Engineer: What surface of the target does this antibody Fv cover?

Analyst: The target is a DUF952 domain-containing protein from Paracholeplasma, possibly just one domain of it. The binder covers a helical stretch with charged and hydrophobic side chains, an asparagine-rich loop and part of the C-terminal region. Every structure and outcome here is a computer prediction, with nothing measured at the bench.

Engineer: The target sequence is: MIIVNMPMALIDEQPLGISLLENNPFIHASTPELFHRVLPKLIDKTDLAIILIDETKLDSVVKYEDKNNNQLFYPHIYGPINRAAIVSIHPFVVKDGQWIPPERIASDFEF

The starting binder is: VH: EVKLHQSGAELVNPGASVKISCKAPGYNFAFGSMEWVKQRPGHGLEWIGEILLYSRKTNYNEKFKDKATFTADTSSNTAYMQLSSLTSDDSAVYYCAKDVFQYWGQGTTVTVSS VL: DIELTQSPSSMYASLGERVTITCKASQDIDDDLNWFQQKPGKSPKTLIYHASKLKDGVPSRFSGSGSGQDYSLIISSLEFEDMGIYYCLQWFRLNSTFGGGTKLELK

Predicted complex (target, then binder):
Amino acid sequence: MIIVNMPMALIDEQPLGISLLENNPFIHASTPELFHRVLPKLIDKTDLAIILIDETKLDSVVKYEDKNNNQLFYPHIYGPINRAAIVSIHPFVVKDGQWIPPERIASDFEF
Amino acid sequence: EVKLHQSGAELVNPGASVKISCKAPGYNFAFGSMEWVKQRPGHGLEWIGEILLYSRKTNYNEKFKDKATFTADTSSNTAYMQLSSLTSDDSAVYYCAKDVFQYWGQGTTVTVSS
Amino acid sequence: DIELTQSPSSMYASLGERVTITCKASQDIDDDLNWFQQKPGKSPKTLIYHASKLKDGVPSRFSGSGSGQDYSLIISSLEFEDMGIYYCLQWFRLNSTFGGGTKLELK
């Protein structure tokens, strides 16, 4: 399971993520274990979507890379996101400076 | 506003162990991290380590790897830190924090008697 | 470990004064830095996260700036309630580290 955030306006693209690839060779993703490090960078943004992806169903290559040279390896999706790989799409909701995860995304992350 | 709730003050004998709890009320306990911090009287803040609540992976400051043990119970939205083999140097206030220090607990004072 | 050096270690300032506290990292930390305030007998409170983002409920007189290795916390007009100790923390790399703190006292 990997996590992509993007503007809500882009979720209907065909193929998904094509606009993100115009100026970058890959789409940024995170893992459940690293997402807590991404959240502080998203809290002040508006109109974001959170997309849960089954990477085993992605047509595009996923590489785990340490681009920041900080020993943290994030998944990078080298190409668009095929719809069959999408588990769920959620609005990114912030209340009182706190991300409010939807009940379903919490369930998808539990053992 | 989210507030973390820690267990109460502890007065313990040297060589004993203590287990501090930290409850995160509200949403999605398992979707983040819990950080632990030590503050001795008149000293600054020290990072003890963290637990990644989804995977239970722990990362300890080398100074504390033989002192602290982190656990968590997602069914109760509670994280724990056990401190072992207590000495007077372990007398401090211990804080929990969540999601890269976005929220803090009220602190738990541990006093190791002489 | 990444070392954070705060300056000054302590200072006096007058009400209404602009106060600047600095935090220098031993390497580039890509804005992965938070600022906290701790009043006597209280837990730390998050003021600024990710170098410059103001935590909800924190007065707008607080701001954060900087990049790379050099970061600052700014209080635009000091108020009596701003007394306390201020800490920076980096979370760019494991292990996270705190600065040594800056004690702010009213003149």
């Amino acid at each position: 399971m990997i996590i992509v955030n993007m503007p809500m306006a882009l979720i209907d693209e065909q193929p998904l993520g094509i606009s993100l690839l115009e100026n970058n060779p890959f789409i940024h993703a995170s893992t459940p274990e690293l997402f807590h490090r991404v959240l502080p960078k998203l809290i002040d943004k508006t109109d974001l979507a959170i997309i849960l992806i089954d990477e085993t169903k992605l047509d595009s290559v996923v590489k785990y890379e340490d681009k920041n040279n900080n020993q943290l390896f994030y998944p990078h999706i080298y190409g668009p996101i095929n719809r069959a790989a999408i588990v769920s799409i959620h609005p990114f909701v912030v209340k009182d400076g706190q991300w409010i995860p939807p009940e379903r995304i919490a369930s998808d992350f539990e053992f | 506003e989210v507030k973390l709730h820690q267990s109460g003050a502890e007065l313990v004998n040297p060589g004993a162990s203590v287990k501090i709890s930290c409850k995160a009320p509200g949403y999605n306990f398992a979707f983040g991290s819990m950080e632990w911090v030590k503050q001795r009287p008149g000293h600054g803040l020290e990072w003890i380590g963290e637990i990644l609540l989804y995977s239970r992976k722990t990362n300890y400051n080398e100074k504390f790897k033989d002192k602290a043990t982190f656990t968590a119970d997602t069914s109760s939205n509670t994280a724990y830190m056990q401190l072992s083999s207590l000495t007077s140097d372990d007398s401090a206030v211990y804080y929990c924090a969540k999601d890269v220090f976005q929220y803090w607990g009220q602190g738990t004072t541990v006093t190791v008697s002489s | 470990d990444i070392e954070l050096t705060q300056s000054p270690s302590s200072m006096y300032a007058s009400l209404g004064e602009r106060v600047t506290i600095t935090c220098k990292a031993s390497q580039d930390i890509d804005d992965d830095l938070n600022w906290f305030q701790q009043k006597p007998g209280k837990s730390p409170k998050t003021l600024i996260y990710h170098a410059s983002k103001l935590k909800d409920g924190v007065p707008s007189r607080f701001s954060g700036s900087g990049s790379g290795q050099d970061y600052s916390l700014i209080i635009s007009s000091l108020e009596f309630e701003d007394m306390g100790i201020y800490y920076c923390l980096q979370w760019f790399r494991l292990n996270s580290t705190f600065g040594g703190g800056t004690k702010l006292e009213l003149k």

Numbering runs sequentially along each chain. HC and LC mark the binder's heavy and light chains, and unmarked residues belong to the target. Each mutant is built on the running best and compared with it. What does LC Trp91→Phe/Leu94→Met do?

Analyst: It is much less likely to bind, by the model. LC Trp91 lies against Arg37, Pro40 and Lys41, with a backbone hydrogen bond to Arg37, while LC Leu94 only grazes Arg37. The mutant has no reliable pose, so I can only infer that the smaller ring covers this helix too poorly.

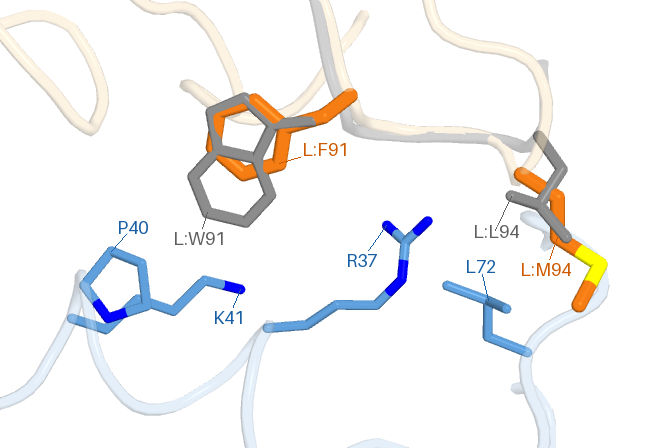
LC Trp91→Phe/Leu94→Met laid onto the earlier pose near Arg37, Pro40 and Lys41, with old side chains gray, new ones orange and target residues blue. Only one of the repeated predictions is pictured each time, with dashes for its possible hydrogen bonds; the text goes by what most predictions agree on, which may be fewer bonds.

Engineer: What about HC Phe31→Gln with LC Trp91→Ala?

Analyst: Predicted binding is far worse, again without a trustworthy pose. HC Phe31 normally nestles among Ile3, Phe35, Trp99 and Phe109, a hydrophobic patch ill suited to an amide. Alanine also removes the LC tryptophan's ring, so either loss could be responsible.

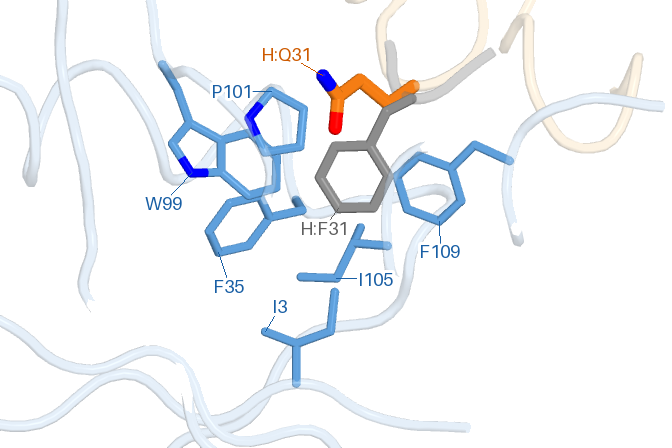
HC Phe31→Gln near Ile3, Phe35, Trp99 and Phe109.

Engineer: And HC Ser33→Asn/Leu52→Ala with LC Asp32→Glu?

Analyst: That is predicted to be strongly deleterious. In the running best, HC Ser33 touches His36, HC Leu52 rests on Glu33 and His36, and LC Asp32 forms a salt bridge with Lys41. All these side chains change size, and the model finds no dependable arrangement to show which matters.

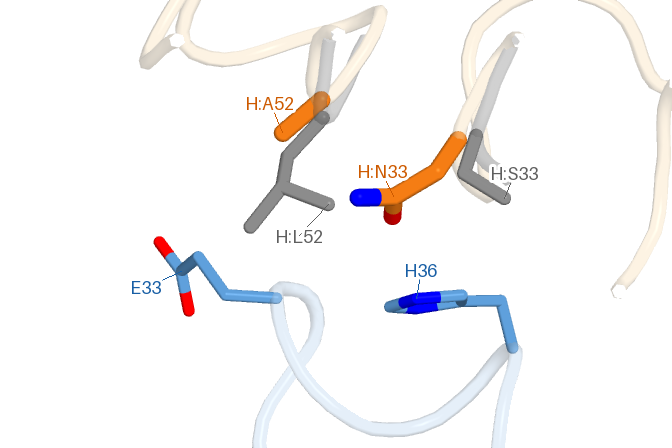
HC Ser33→Asn/Leu52→Ala laid onto the earlier pose beside Glu33 and His36.

Engineer: How does HC Phe31→Leu/Ser33→Arg fare?

Analyst: It is predicted to bind worse. The leucine keeps Phe109 and picks up Pro101, but loses Ile3, Phe35 and Trp99. The arginine still touches His36, yet brings positive charge close to Arg37. Poorer hydrophobic filling and repulsion may both contribute.

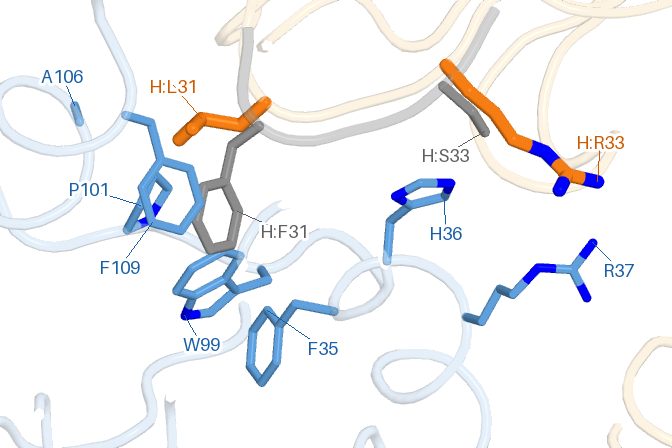
HC Phe31→Leu/Ser33→Arg near His36, Arg37, Trp99 and Phe109.

Engineer: What happens with HC Tyr27→Phe/Asp99→Asn?

Analyst: The model finds it more likely to bind, and both mutations enter the running best. HC Phe27 rests on Ile100 as the tyrosine does, and HC residue 99 has no consistent target contact in either form. LC Lys53 even loses a hydrogen bond to the Lys41 backbone, so the contacts don't explain the gain.

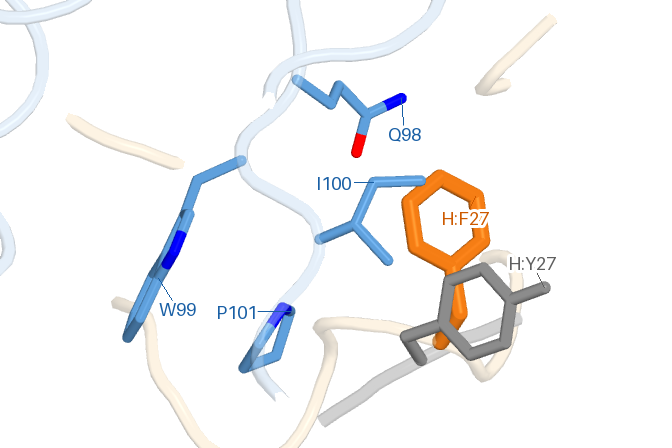
HC Tyr27→Phe beside Gln98, Ile100 and Pro101.

Engineer: What of HC Tyr54→Glu with LC Asp32→Glu/Tyr49→Trp?

Analyst: This mutant is less likely to bind, by the model. HC Glu54 gives up the tyrosine's contact with Phe109 and puts negative charge beside Glu33. LC Glu32, despite keeping its charge, loses the salt bridge to Lys41. LC Trp49 adds Ile43 to its Pro40 contact, which apparently cannot compensate.

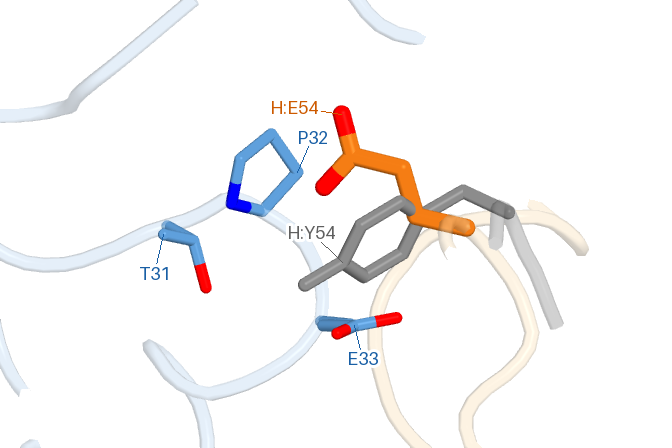
HC Tyr54→Glu near Pro32 and Glu33, with the old binder laid onto the new pose.

Engineer: And HC Gly32→Ala/Tyr54→Ser with LC Phe92→Tyr?

Analyst: It is predicted to be neutral, so the running best stands. HC residue 32 only brushes His36 either way, and HC Ser54 loses the packing on Pro32, Glu33 and Phe109. LC Tyr92 stays against Asn68 and Asn70, hydrogen bonding to the Asn68 backbone in place of the earlier bond to Asn70. Gains and losses may cancel.

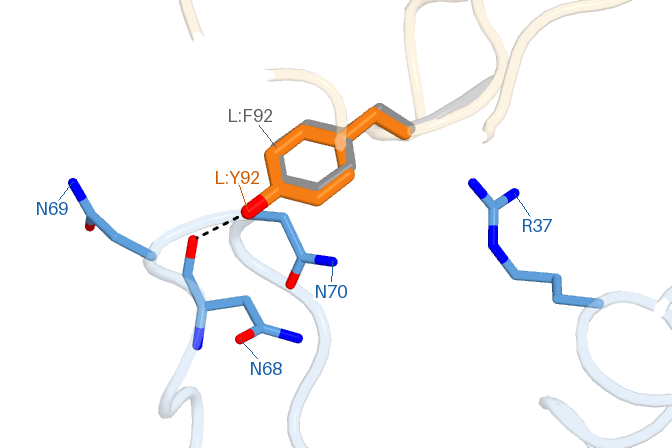
LC Phe92→Tyr beside Asn68, Asn69 and Asn70.

Engineer: What does HC Tyr54→Arg with LC Arg93→His give?

Analyst: Better predicted binding, and both are carried forward. HC Arg54 keeps Pro32 and Glu33, trades Phe109 for Phe111 and hydrogen bonds to the Asp108 backbone. Its positive charge plausibly suits these acidic surroundings. LC His93 touches Gln71 as well as Asn70, while LC Leu94 gains Gln71 and a backbone-to-backbone hydrogen bond with Asn70. Either mutation could be driving the gain.

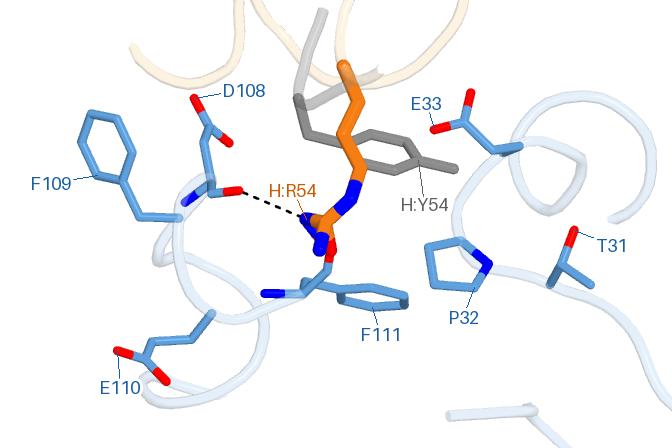
HC Tyr54→Arg among Pro32, Glu33, Asp108 and Phe111.

Engineer: How about HC Ala30→His with LC Tyr49→Val?

Analyst: The predicted binding is about the same, and neither is kept. The histidine reaches Glu110, where alanine has no steady contact, and the valine touches Pro40 as tyrosine does. Phe111 shifts from HC Arg54 to HC Asn28 and HC Phe31. Both mutated positions seem fairly tolerant.

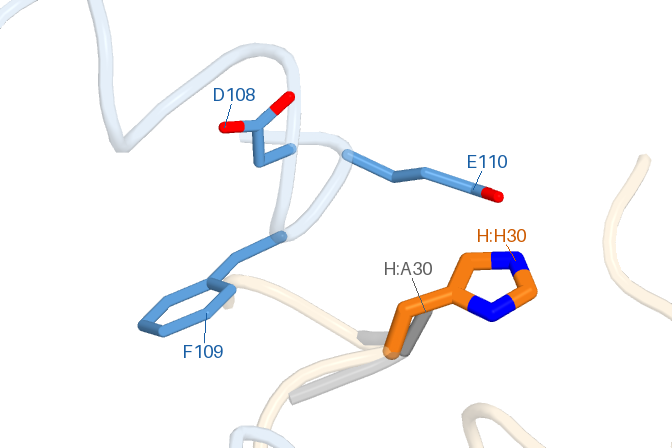
HC Ala30→His beside Asp108, Phe109 and Glu110.

Engineer: And HC Leu52→Asn with LC His93→Glu?

Analyst: The pair is predicted to bind much worse. HC Asn52 hydrogen bonds to the Glu33 backbone, which leucine hardly reaches, but HC Ser33 loses its hold on His36. LC Glu93 keeps Asn70 and drops Gln71, and the backbone bond from LC Leu94 to Asn70 disappears. The new bond seems a poor exchange for its neighbors' contacts.

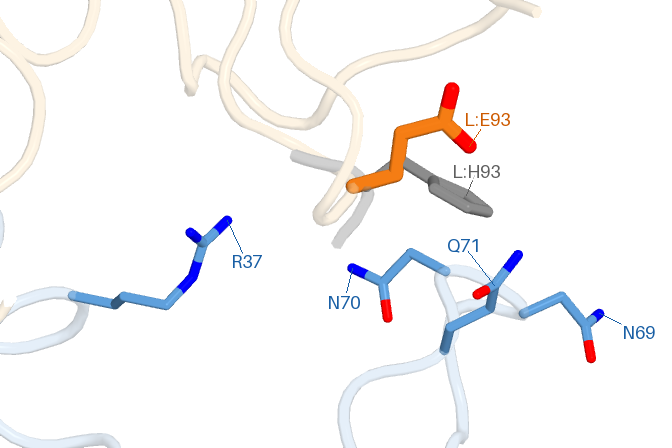
LC His93→Glu near Asn70 and Gln71.

Engineer: What comes of HC Arg54→His with LC Phe92→Leu?

Analyst: A large drop in the modelled likelihood of binding. HC His54 retains the Asp108 backbone bond and touches Phe109, but leaves Pro32, Glu33 and Phe111. LC Leu92 loses Asn68 and the hydrogen bond to Asn70, and LC Leu94 slips off Leu72. Shorter reach on both sides may be the cause.

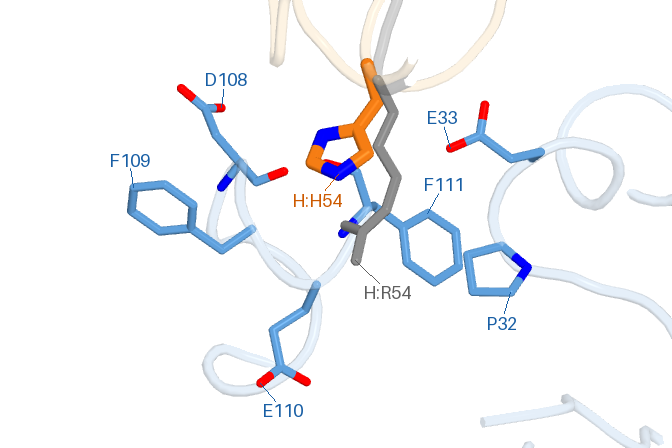
HC Arg54→His near Pro32, Glu33, Asp108 and Phe109.

Engineer: What about HC Phe27→Tyr/Asn28→Gly with LC Leu94→Ile?

Analyst: These are predicted to be beneficial together, and all join the running best. The restored HC Tyr27 meets Phe111, whereas the phenylalanine has by now no stable contact. HC residue 28 remains peripheral, but HC Phe31 gains Phe111, and HC Ala30 and HC Arg54 gain Glu110. Glycine may let the loop settle against the target's tail. LC Ile94 preserves leucine's contacts with Asn70, Gln71 and Leu72, so its share is unclear.

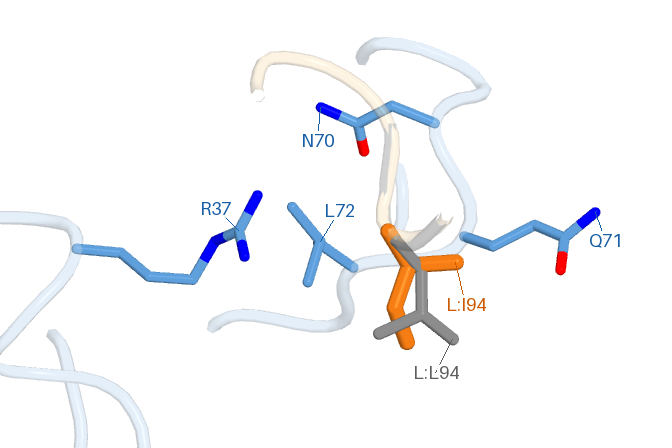
LC Leu94→Ile beside Asn70, Gln71 and Leu72.

Engineer: And HC Gly28→Asn with LC Phe92→Asn?

Analyst: The model makes this one less likely to bind. LC Asn92 hydrogen bonds to Asn70 but lacks the ring's packing on Asn68 and Asn70. HC Asn28 scarcely meets the target, while HC Phe31 loses Phe111 and HC Arg54 loses its salt bridge to Glu110. A new salt bridge from HC Glu50 to Arg37 apparently falls short of offsetting this.

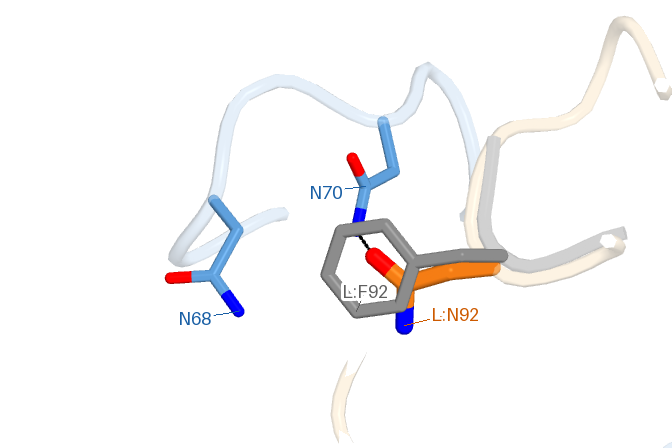
LC Phe92→Asn beside Asn68 and Asn70.

Engineer: How does HC Tyr27→Glu with LC Asp32→Trp turn out?

Analyst: It is predicted to be highly deleterious. HC Glu27 leaves Phe111 and only skims Ile100, and HC Arg54 loses Pro32 and its Asp108 bond. LC Trp32 lies against Arg37 and Lys41 but cannot form aspartate's salt bridge. Both swaps probably mismatch their partners: an acid for a hydrophobic contact, a ring for a charge pair.

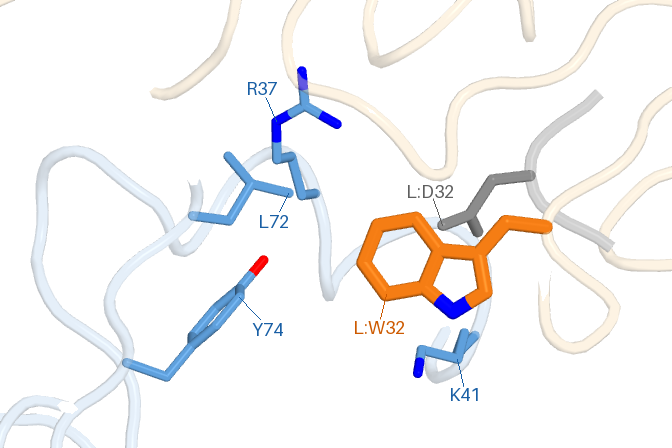
LC Asp32→Trp near Arg37 and Lys41.

Engineer: What does LC His93→Thr/Ile94→Leu do?

Analyst: It is far less likely to bind, by the model. Both residues lose Gln71, and LC residue 94 loses its backbone bond to Asn70, keeping only Leu72. Across the interface, HC Tyr27 and HC Arg54 release Phe111 and Glu110. Leucine makes that backbone bond in an earlier design with LC His93, so I suspect the threonine more.

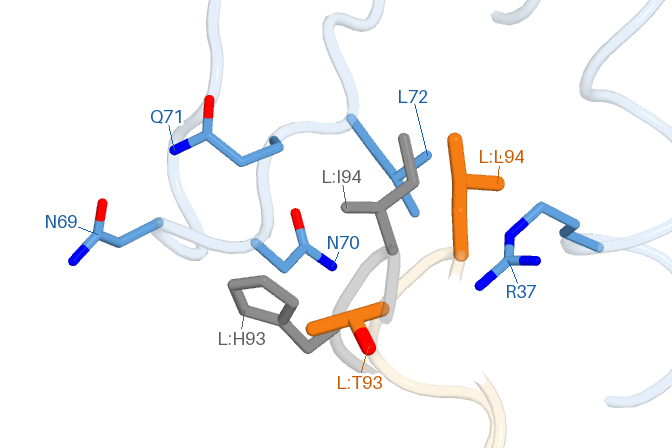
LC His93→Thr/Ile94→Leu beside Asn70, Gln71 and Leu72.

Engineer: And HC Phe31→Tyr with LC Ile94→Arg?

Analyst: Binding is predicted to be much worse, and the pose moves. HC Phe31 sits among Phe35, His36, Leu39, Trp99, Phe109 and Phe111, whereas tyrosine ends up on Pro101 and Ala106. Perhaps the pocket cannot accommodate a hydroxyl. LC Arg94 keeps isoleucine's contacts and adds a backbone bond to Arg37, which points toward the tyrosine without isolating it.

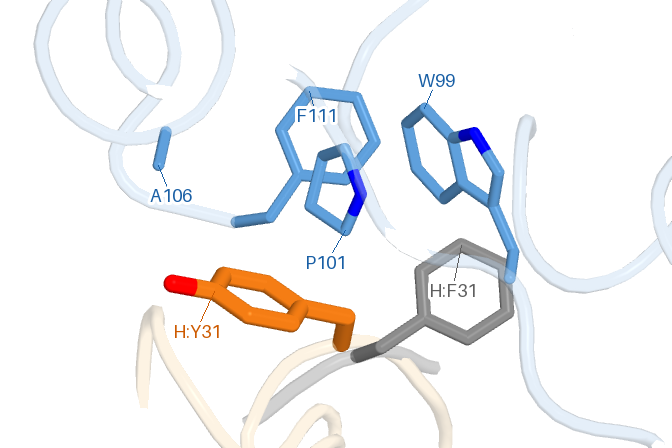
HC Phe31→Tyr near Trp99, Pro101, Ala106 and Phe111, with the old binder laid onto the new pose.

Engineer: What about HC Phe31→Ser with LC His93→Tyr?

Analyst: By the model, this is much less likely to bind, with a displaced pose. HC Ser31 touches Trp99 and Pro101 and hydrogen bonds to the Trp99 backbone, but leaves the rest of the pocket. LC Tyr93 retains Asn70 and Gln71 and adds a backbone bond to Arg37. I infer that these polar contacts cannot replace a buried ring.

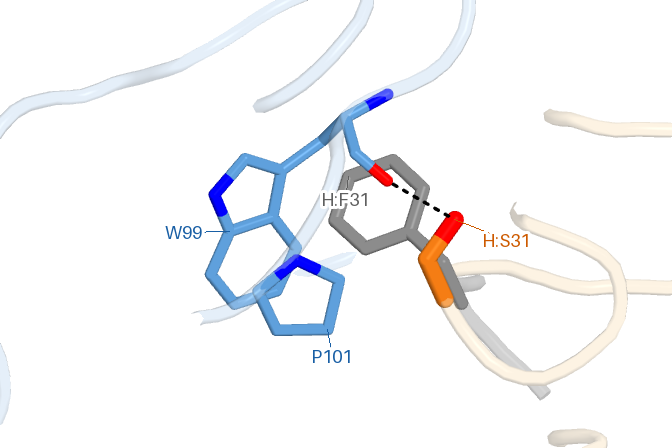
HC Phe31→Ser near Trp99 and Pro101, with the old binder laid onto the new pose.

Engineer: Which design comes out best overall?

Analyst: The one carrying HC Asn28→Gly/Tyr54→Arg/Asp99→Asn and LC Arg93→His/Leu94→Ile. It is predicted to bind far better than the start, with a confidently modelled interface.

Its sequence is: VH: EVKLHQSGAELVNPGASVKISCKAPGYGFAFGSMEWVKQRPGHGLEWIGEILLRSRKTNYNEKFKDKATFTADTSSNTAYMQLSSLTSDDSAVYYCAKNVFQYWGQGTTVTVSS VL: DIELTQSPSSMYASLGERVTITCKASQDIDDDLNWFQQKPGKSPKTLIYHASKLKDGVPSRFSGSGSGQDYSLIISSLEFEDMGIYYCLQWFHINSTFGGGTKLELK

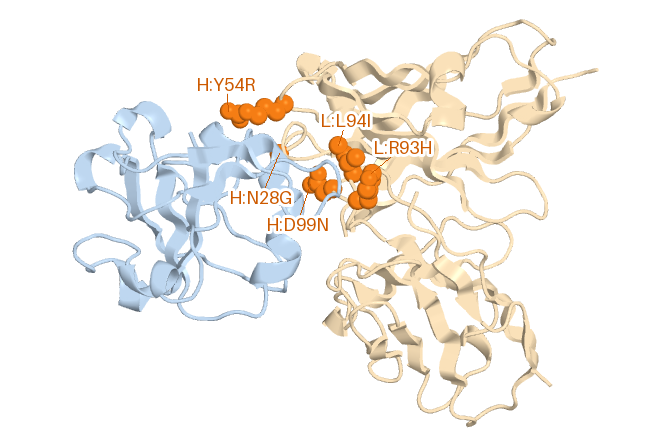
The whole final complex, with the target pale blue, the binder pale orange and side chains that differ from the start as orange spheres.

Engineer: So what does this target want from a binder?

Analyst: Since the mutations come in groups, each preference is an inference. The predictions favor two aromatic anchors: HC Phe31 in the pocket around Phe35, Trp99 and Phe109, and LC Trp91 across Arg37, Pro40 and Lys41. Every mutant replacing either is predicted to bind worse.

Around them, they favor a long, positive side chain at HC 54 for Glu33, Asp108 and Glu110, a short acid at LC 32 for Lys41, and a small serine at HC 33 for His36. HC Tyr27 with HC Gly28 suits the tail at Phe111. The loop from Asn68 to Leu72 is best met by an aromatic at LC 92, histidine at LC 93 and a branched hydrophobic residue at LC 94, with the backbone bond to Asn70 intact.

They disfavor positive charge at HC 33 beside Arg37, negative charge at HC 54 beside Glu33, and giving up the anchors' packing for extra hydrogen bonds.